Shaping a nanobody against yeast ribosome production factor 1

The surface this nanobody covered was a stretch of beta strands and adjoining loops on the Brix domain of ribosome production factor 1, from Saccharomyces cerevisiae. Hydrophobic and aromatic side chains lay there among charged and polar ones. Every structure and binding outcome here was computed, and nothing was measured.

The target sequence: PKIFLTTNVNAKKSAYEFANILIEILPNVTFVKRKFGYKLKEISDICIKRNFTDIVIINEDKKKVTGLTFIHLPEGPTFYFKLSSFVEVKKIVGHGRPTSHIPELILNNFQTRLGQTVGRLFQSILPQNPDIEGRQVITLHNQRDYIFFRRHRYVFKDNERVGLQELGPQFTLKLKRLQRGIKE

The starting nanobody: EVQLVESGGGLVQPGRSLTLSCAASGFADGFNLMGWYRQAPGKQRELVAAIFEGRTYLIDSVRGRFTISRDNAKNSIYLQMNSLRPEDTALYYCARTEGLLFSIEDMDYWGQGTQVTVSS

This is the structural model for those sequences.
């Protein structure tokens, strides 16, 4: 994938901090600060011309990231998720530091018709060729249409201690809108 | 009521195989780590195998002989034990945690155990 990442107009610090997270975890990302006067259709046309496969928009309101919009180019579909329960990395006790290894992707409980559609979105834009040696994994746990995002490292310390180390961040997505085209 | 129920233990000759099963019931859907510990007479309980959603772990002494697997539809994990040796004789416990560490001190739930005895 070739991903165009931007924000809503007049986004504040929290949106840019979240953008840095997405740059870290999404493959082949170009982040462009949203400029006043460009409508979504104009951005989409430019992205199509430049062979971008997807647009990701960080939605920020009142200094909080509140949503993510995913647009498949050239003709959609478009997904809008409400984002909640954000916990930044530095507030997670015992967190590790991610490395540049491509993480594994685990999708849990995406077996319904809608779940399969959402699962295909995440499979299309999240890491696809994992570096197993990095022992990093992104997990998306779908529970009653709430999707819990976690990132961990597998830990194998001697024969007595195994488990996961949190890398962060944590957040929750809930699909609010799915439309077949590019947003109007 | 949450419950872990092991089965499949028994008395077998060296070199034979057994499959242990652990059925989990009553647990809410969600993140969890599960696996197997064993306790031989006069010894402390030790990790045998653990299953993470994307990976498995086996201790050195059973690697190549044992395999752990999971069937999410049946809420069960399995320990396939091949080429059994007398030193594998132990009470085998299923274990589960909803935390990040799979260790005795952080374990949330234990089964009652199933005995495996390997003798000629």
């Amino acid at each position: 994938p070739k991903i165009f990442l931007t924000t809503n107009v007049n986004a504040k610090k929290s949106a840019y901090e979240f953008a840095n997270i997405l740059i870290e975890i999404l493959p082949n990302v170009t982040f462009v600060k949203r400029k006043f006067g460009y409508k979504l259709k104009e951005i989409s046309d430019i992205c199509i011309k430049r062979n971008f496969t997807d647009i990701v928009i960080i939605n920020e309101d009142k200094k909080k990231v509140t949503g993510l919009t995913f647009i498949h180019l050239p003709e959609g579909p478009t997904f809008y998720f409400k984002l909640s329960s954000f916990v930044e990395v530095k507030k997670i006790v015992g967190h590790g530091r991610p490395t540049s290894h491509i993480p594994e992707l685990i999708l849990n409980n995406f077996q319904t018709r809608l779940g399969q559609t959402v699962g295909r979105l995440f499979q299309s834009i999240l890491p696809q060729n994992p570096d197993i040696e990095g022992r990093q994994v992104i997990t998306l746990h779908n529970q009653r249409d709430y999707i819990f995002f976690r990132r961990h490292r597998y830990v194998f310390k001697d024969n007595e201690r195994v488990g996961l180390q949190e890398l962060g961040p944590q957040f929750t997505l809930k699909l609010k809108r799915l439309q077949r085209g590019i947003k109007e | 009521e949450v419950q872990l129920v092991e089965s499949g233990g028994g008395l077998v000759q060296p070199g034979r195989s057994l499959t242990l099963s652990c059925a989990a019931s009553g647990f809410a859907d969600g993140f969890n780590l599960m696996g197997w510990y064993r306790q031989a007479p006069g010894k402390q309980r030790e990790l045998v195998a653990a299953i993470f959603e994307g990976r498995t772990y086996l201790i050195d002494s059973v690697r190549g002989r044992f395999t752990i697997s999971r069937d999410n539809a049946k809420n069960s994990i399995y320990l396939q034990m091949n080429s059994l040796r007398p030193e594998d004789t132990a009470l085998y416990y299923c274990a589960r945690t909803e935390g990040l560490l799979f260790s005795i001190e952080d374990m949330d739930y234990w089964g009652q155990g199933t005995q495996v005895t390997v003798s000629s």

Residues are numbered sequentially along each chain, not by an antibody scheme. Each round changed the working design, meaning the best nanobody so far.

The first round combined Gly30→Tyr in CDR1 with Tyr57→Asn in CDR2. Gly30 had grazed target Gln143, while Tyr57 lay against target Phe156 and Val162 and hydrogen-bonded to Asn159. With both changes in place, the nanobody was predicted to bind far worse, and they were dropped. No reliable pose emerged, and the effects of added bulk and lost aromatic packing could not be separated.

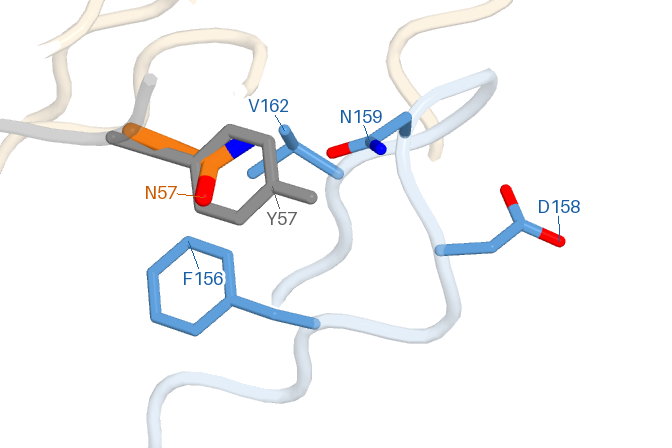
Tyr57→Asn near target Phe156, Asn159 and Val162, with the old side chain gray, the new one orange and target residues blue. Only one of the repeated predictions is pictured each time, with dashes for its possible hydrogen bonds; some don't hold up in repeat predictions, and the text doesn't count them.

Round two paired Glu53→Leu in CDR2 with Leu101→Trp in CDR3. Glu53 had hydrogen-bonded to target Asn108, and Leu101 only brushed target Arg161, Val162 and Leu164. Predicted affinity rose, and both changes were kept. Leu53 settled against target Ile106, Thr139, Tyr154 and Leu164, while Trp101 covered target Val155 and Arg161 through Gly163. Both probably buried more nonpolar surface, though neither could be credited alone.

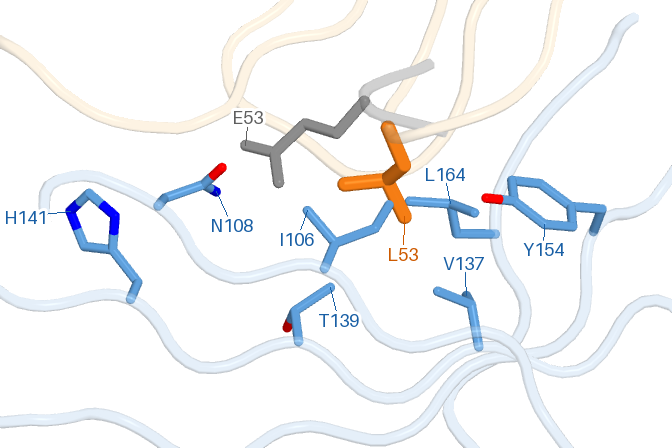
Glu53→Leu among target Ile106, Asn108, Tyr154 and Leu164.

Next came Arg55→Tyr in CDR2. The arginine had formed a salt bridge with target Glu104 and a hydrogen bond to the Ile132 backbone, also touching target Arg135 and Tyr154. The variant was modelled as a far weaker binder and discarded. It had no dependable pose, perhaps because a neutral ring could not replace the charge pairing.

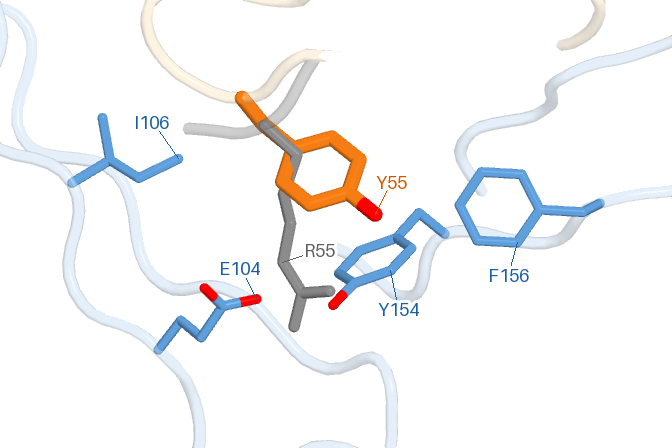
Arg55→Tyr near target Glu104, Tyr154 and Phe156, with the old binder laid onto the new pose.

Round four tried Gly54→Thr in CDR2, where the glycine backbone had hydrogen-bonded to target Tyr154. Computed affinity increased slightly, and the change was kept. Threonine preserved that bond, added hydrogen bonds to target Glu104 and Tyr154, and touched Ile106. The gain may have come from filling a little empty space.

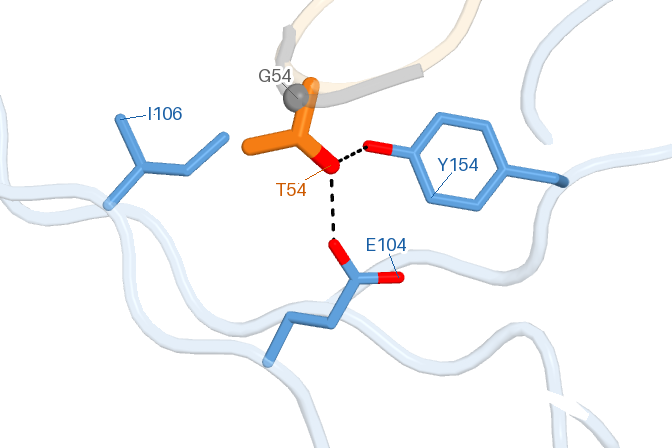
Gly54→Thr beside target Glu104, Ile106 and Tyr154.

Arg55→Val followed, replacing the side chain that bonded to target Glu104 and Ile132 and now rested on Tyr154 and Phe156. In the model, this left the nanobody far worse at binding, so arginine stayed. The pose was uncertain, but valine was presumably too short and nonpolar to serve the same partners.

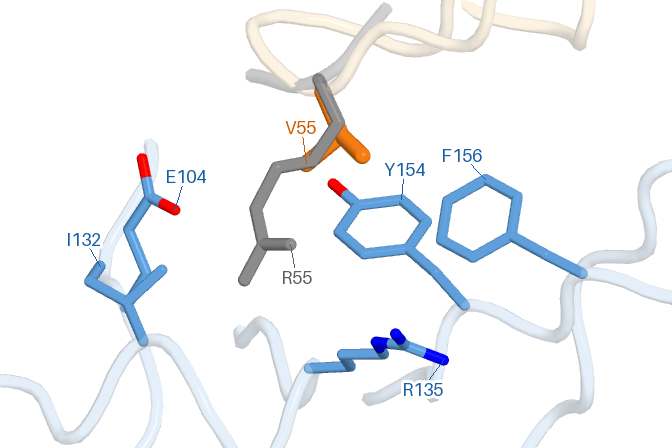
Arg55→Val near target Glu104, Ile132 and Tyr154.

Round six made Asp29→Thr in CDR1, at a residue that skimmed target His141 and Gln143. With threonine in place, the nanobody was expected to bind slightly worse, and the change was dropped. Thr29 had no lasting target contact. Elsewhere, binder Tyr57 lost a hydrogen bond to target Asp158, and binder Glu46 approached the like-charged target Glu160, suggesting an indirect cost.

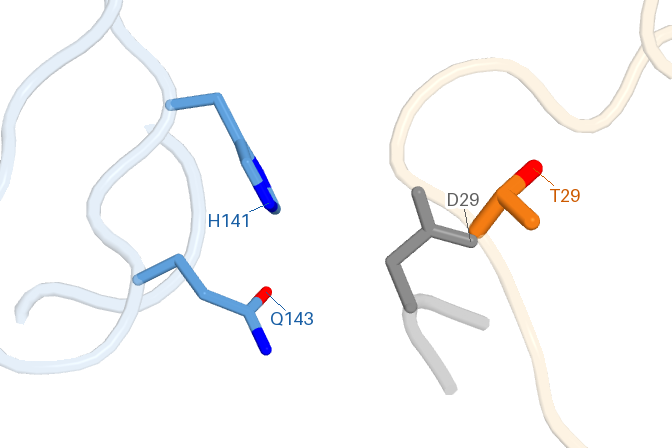
Asp29→Thr beside target His141 and Gln143.

Round seven tested Arg55→Leu, again at the residue linked to target Glu104 and Ile132. Predicted affinity fell steeply, leaving the working design unchanged. The nanobody could not be placed with confidence, and a longer hydrophobic side chain seemed no substitute for arginine's charge and hydrogen bonding.

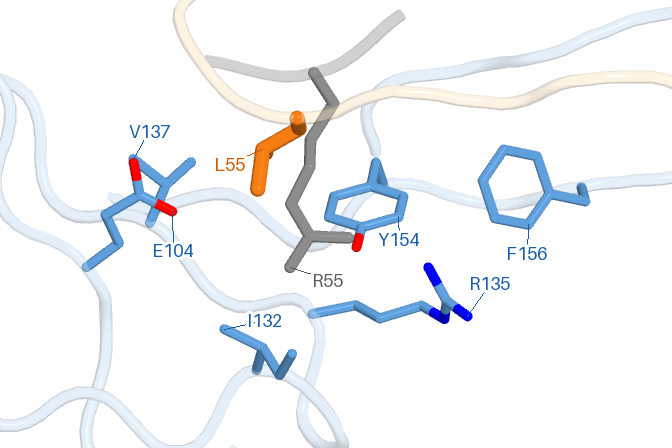
Arg55→Leu near target Glu104, Ile132 and Phe156.

Phe52→Val changed a CDR2 residue that lay against target Tyr154, Phe156, Val162, Gly163 and Leu164. This variant was a far stronger predicted binder and became the working design. Valine kept all those partners except Val162, so the contacts alone did not explain the gain. Possibly the ring had crowded a site better suited to something compact.

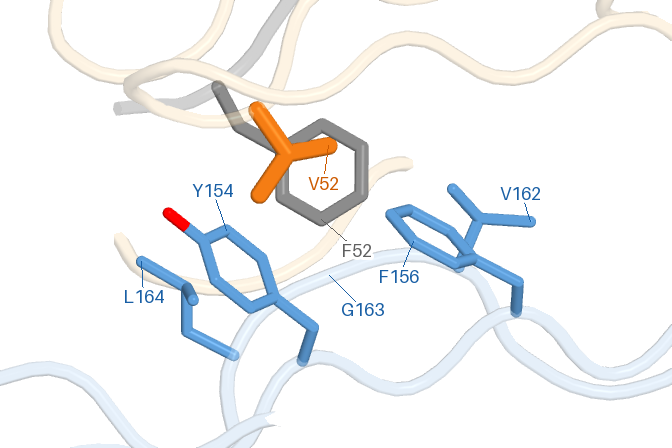
Phe52→Val among target Tyr154, Phe156, Val162 and Leu164.

Round nine tried Thr54→Leu, where threonine touched target Ile106 and hydrogen-bonded to Tyr154. Computed affinity was roughly maintained, and threonine stayed. Leucine leaned on target Glu104 and Ile106 while its backbone bonded to Tyr154, suggesting that threonine's hydroxyl was dispensable.

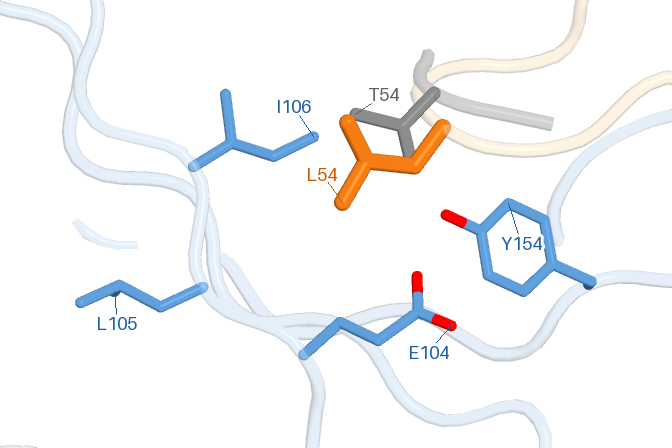
Thr54→Leu beside target Glu104, Ile106 and Tyr154.

Thr56→Gly and Tyr57→His came together in CDR2. Thr56 had scarcely reached target Phe156, whereas Tyr57 contacted target Phe156, Asp158 and Val162, hydrogen-bonding to the aspartate. In the model, the pair left binding about the same and was not adopted. Gly56 made no steady contact, but His57 retained the hydrogen bond and the packing against Phe156 and Val162, apparently covering much of tyrosine's role.

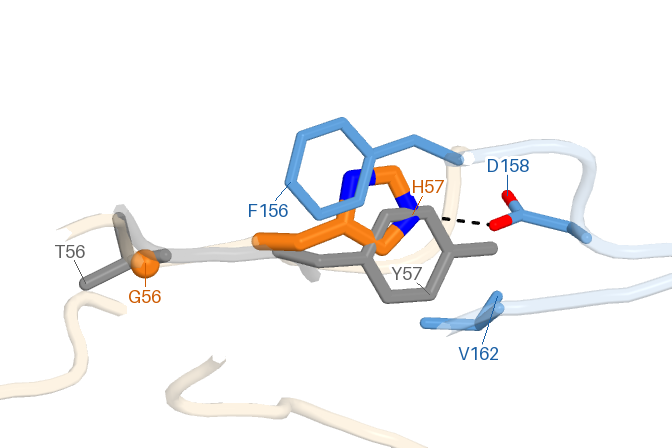
Tyr57→His and Thr56→Gly near target Phe156, Asp158 and Val162.

Round eleven, Tyr57→Phe, removed the hydroxyl from the residue that hydrogen-bonded to target Asp158. With phenylalanine in place, the nanobody was predicted to bind about as well, and tyrosine remained. The bond vanished while the ring still met target Phe156, Asp158 and Val162, so packing probably mattered more.

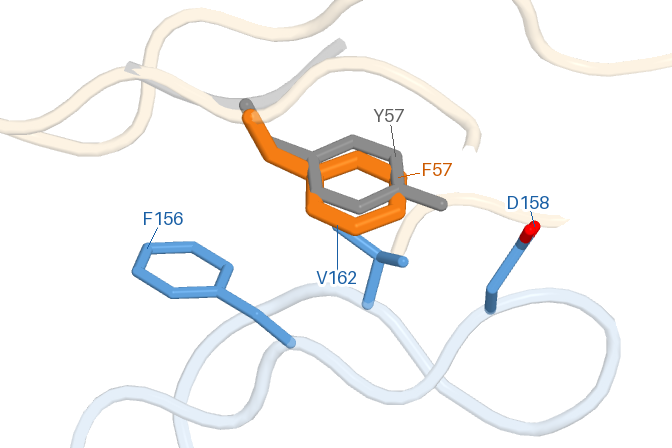
Tyr57→Phe beside target Phe156, Asp158 and Val162.

Round twelve combined Leu53→Ala with Tyr57→Phe. Leu53 had nestled among target Ile106, Val137, Tyr154 and Leu164, and Tyr57 against target Phe156, Asp158 and Val162. Modelled affinity fell sharply, and neither change was kept. Ala53 reached only Tyr154, while Phe57 still met Phe156 and Val162. Since Tyr57→Phe alone had been tolerated, losing leucine's hydrophobic reach was the likely cause.

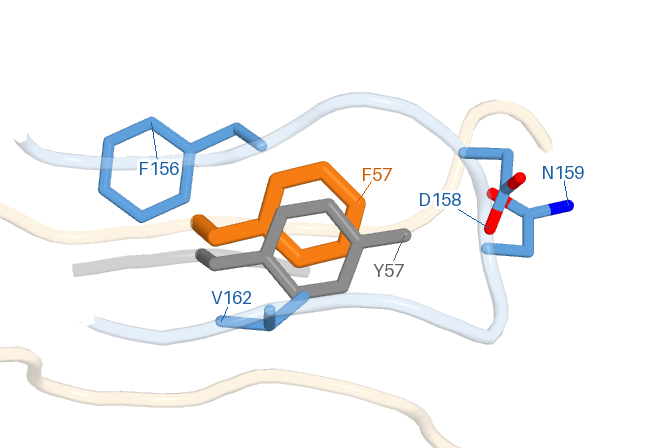
Tyr57→Phe near target Phe156, Asp158, Asn159 and Val162.

Phe102→Val altered a CDR3 residue that both rested on target Val162 and shared a backbone hydrogen bond with it. The variant was little different in predicted binding, so phenylalanine stayed. Valine preserved both interactions, suggesting that the large ring was unnecessary.

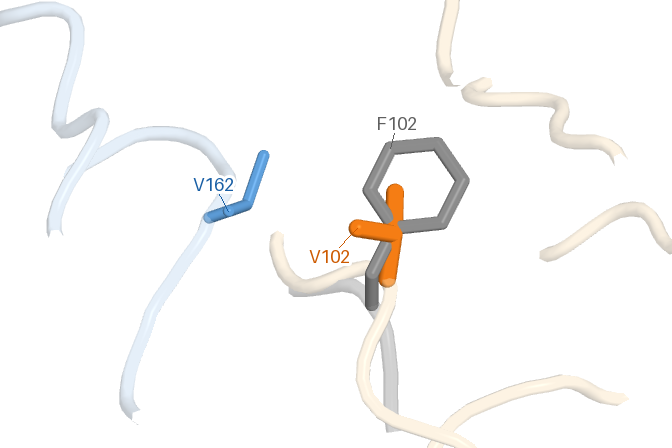
Phe102→Val beside target Val162.

Round fourteen made Gly30→Ser, at a CDR1 position without stable target contact. Computed affinity held about level, and glycine remained. Serine found no steady partner either, which may explain the result, although neighboring binder residues gained contacts with target Asn108.

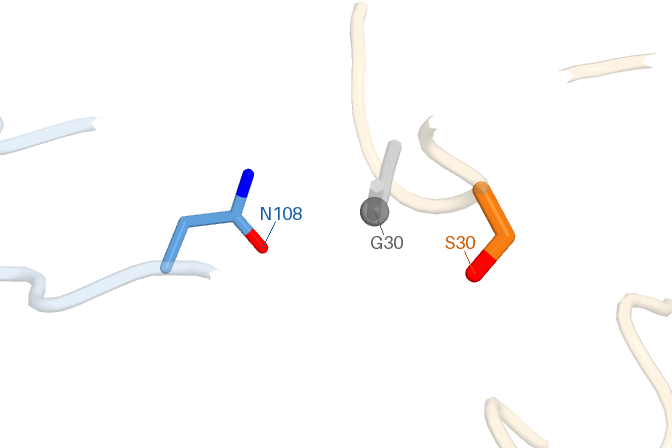
Gly30→Ser near target Asn108.

Val52→Ile added one carbon to the side chain facing target Tyr154, Phe156, Gly163 and Leu164. In the model, this left the nanobody worse at binding, and valine stayed. Isoleucine touched the same residues, but binder Trp101 lost contact with target Gln165 and binder Tyr57 switched hydrogen-bond partners. As with phenylalanine, extra bulk may have disturbed the fit.

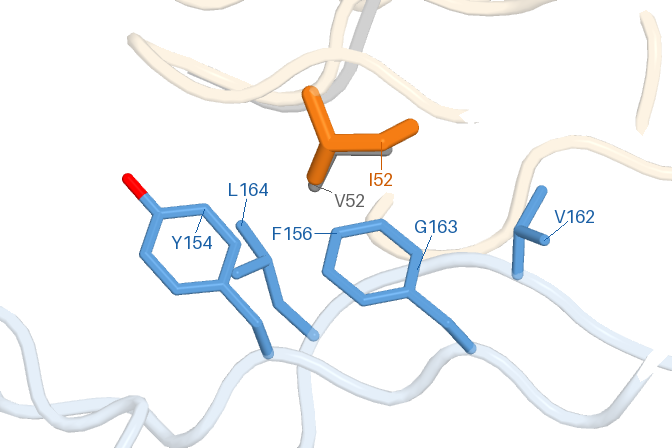
Val52→Ile among target Tyr154, Phe156, Gly163 and Leu164.

The best design overall carried Phe52→Val, Glu53→Leu, Gly54→Thr and Leu101→Trp. It was predicted to bind far better than the starting nanobody, with a confidently modelled interface.

Its sequence: EVQLVESGGGLVQPGRSLTLSCAASGFADGFNLMGWYRQAPGKQRELVAAIVLTRTYLIDSVRGRFTISRDNAKNSIYLQMNSLRPEDTALYYCARTEGLWFSIEDMDYWGQGTQVTVSS

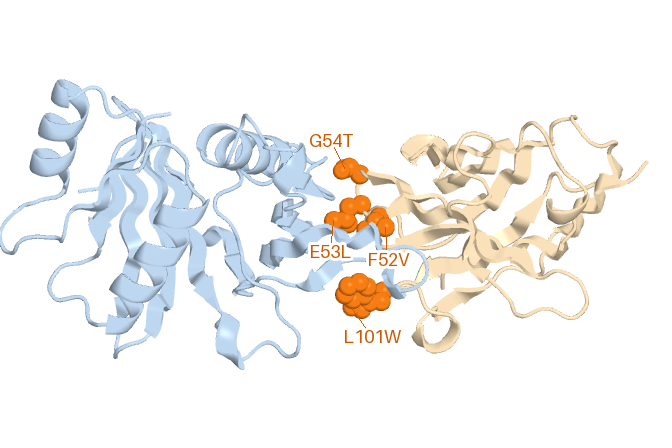
The whole final complex, with the target pale blue, the binder pale orange and side chains that differ from the start as orange spheres.

The predictions favored an interface carried by CDR2 and CDR3. In CDR2, that meant compact Val52 against target Tyr154 and Phe156, hydrophobic Leu53 reaching target Ile106 and Val137, and Arg55 pairing with target Glu104. Binder position 54 accepted threonine or leucine, and position 57 accepted each aromatic ring tried. In CDR3, Trp101 spread across the target strand around Val162, flanked by backbone hydrogen bonds from binder positions 100 and 102. The CDR1 changes offered no predicted gain. The main things to avoid were extra bulk at binder position 52, a very small side chain at 53 and the loss of arginine at 55.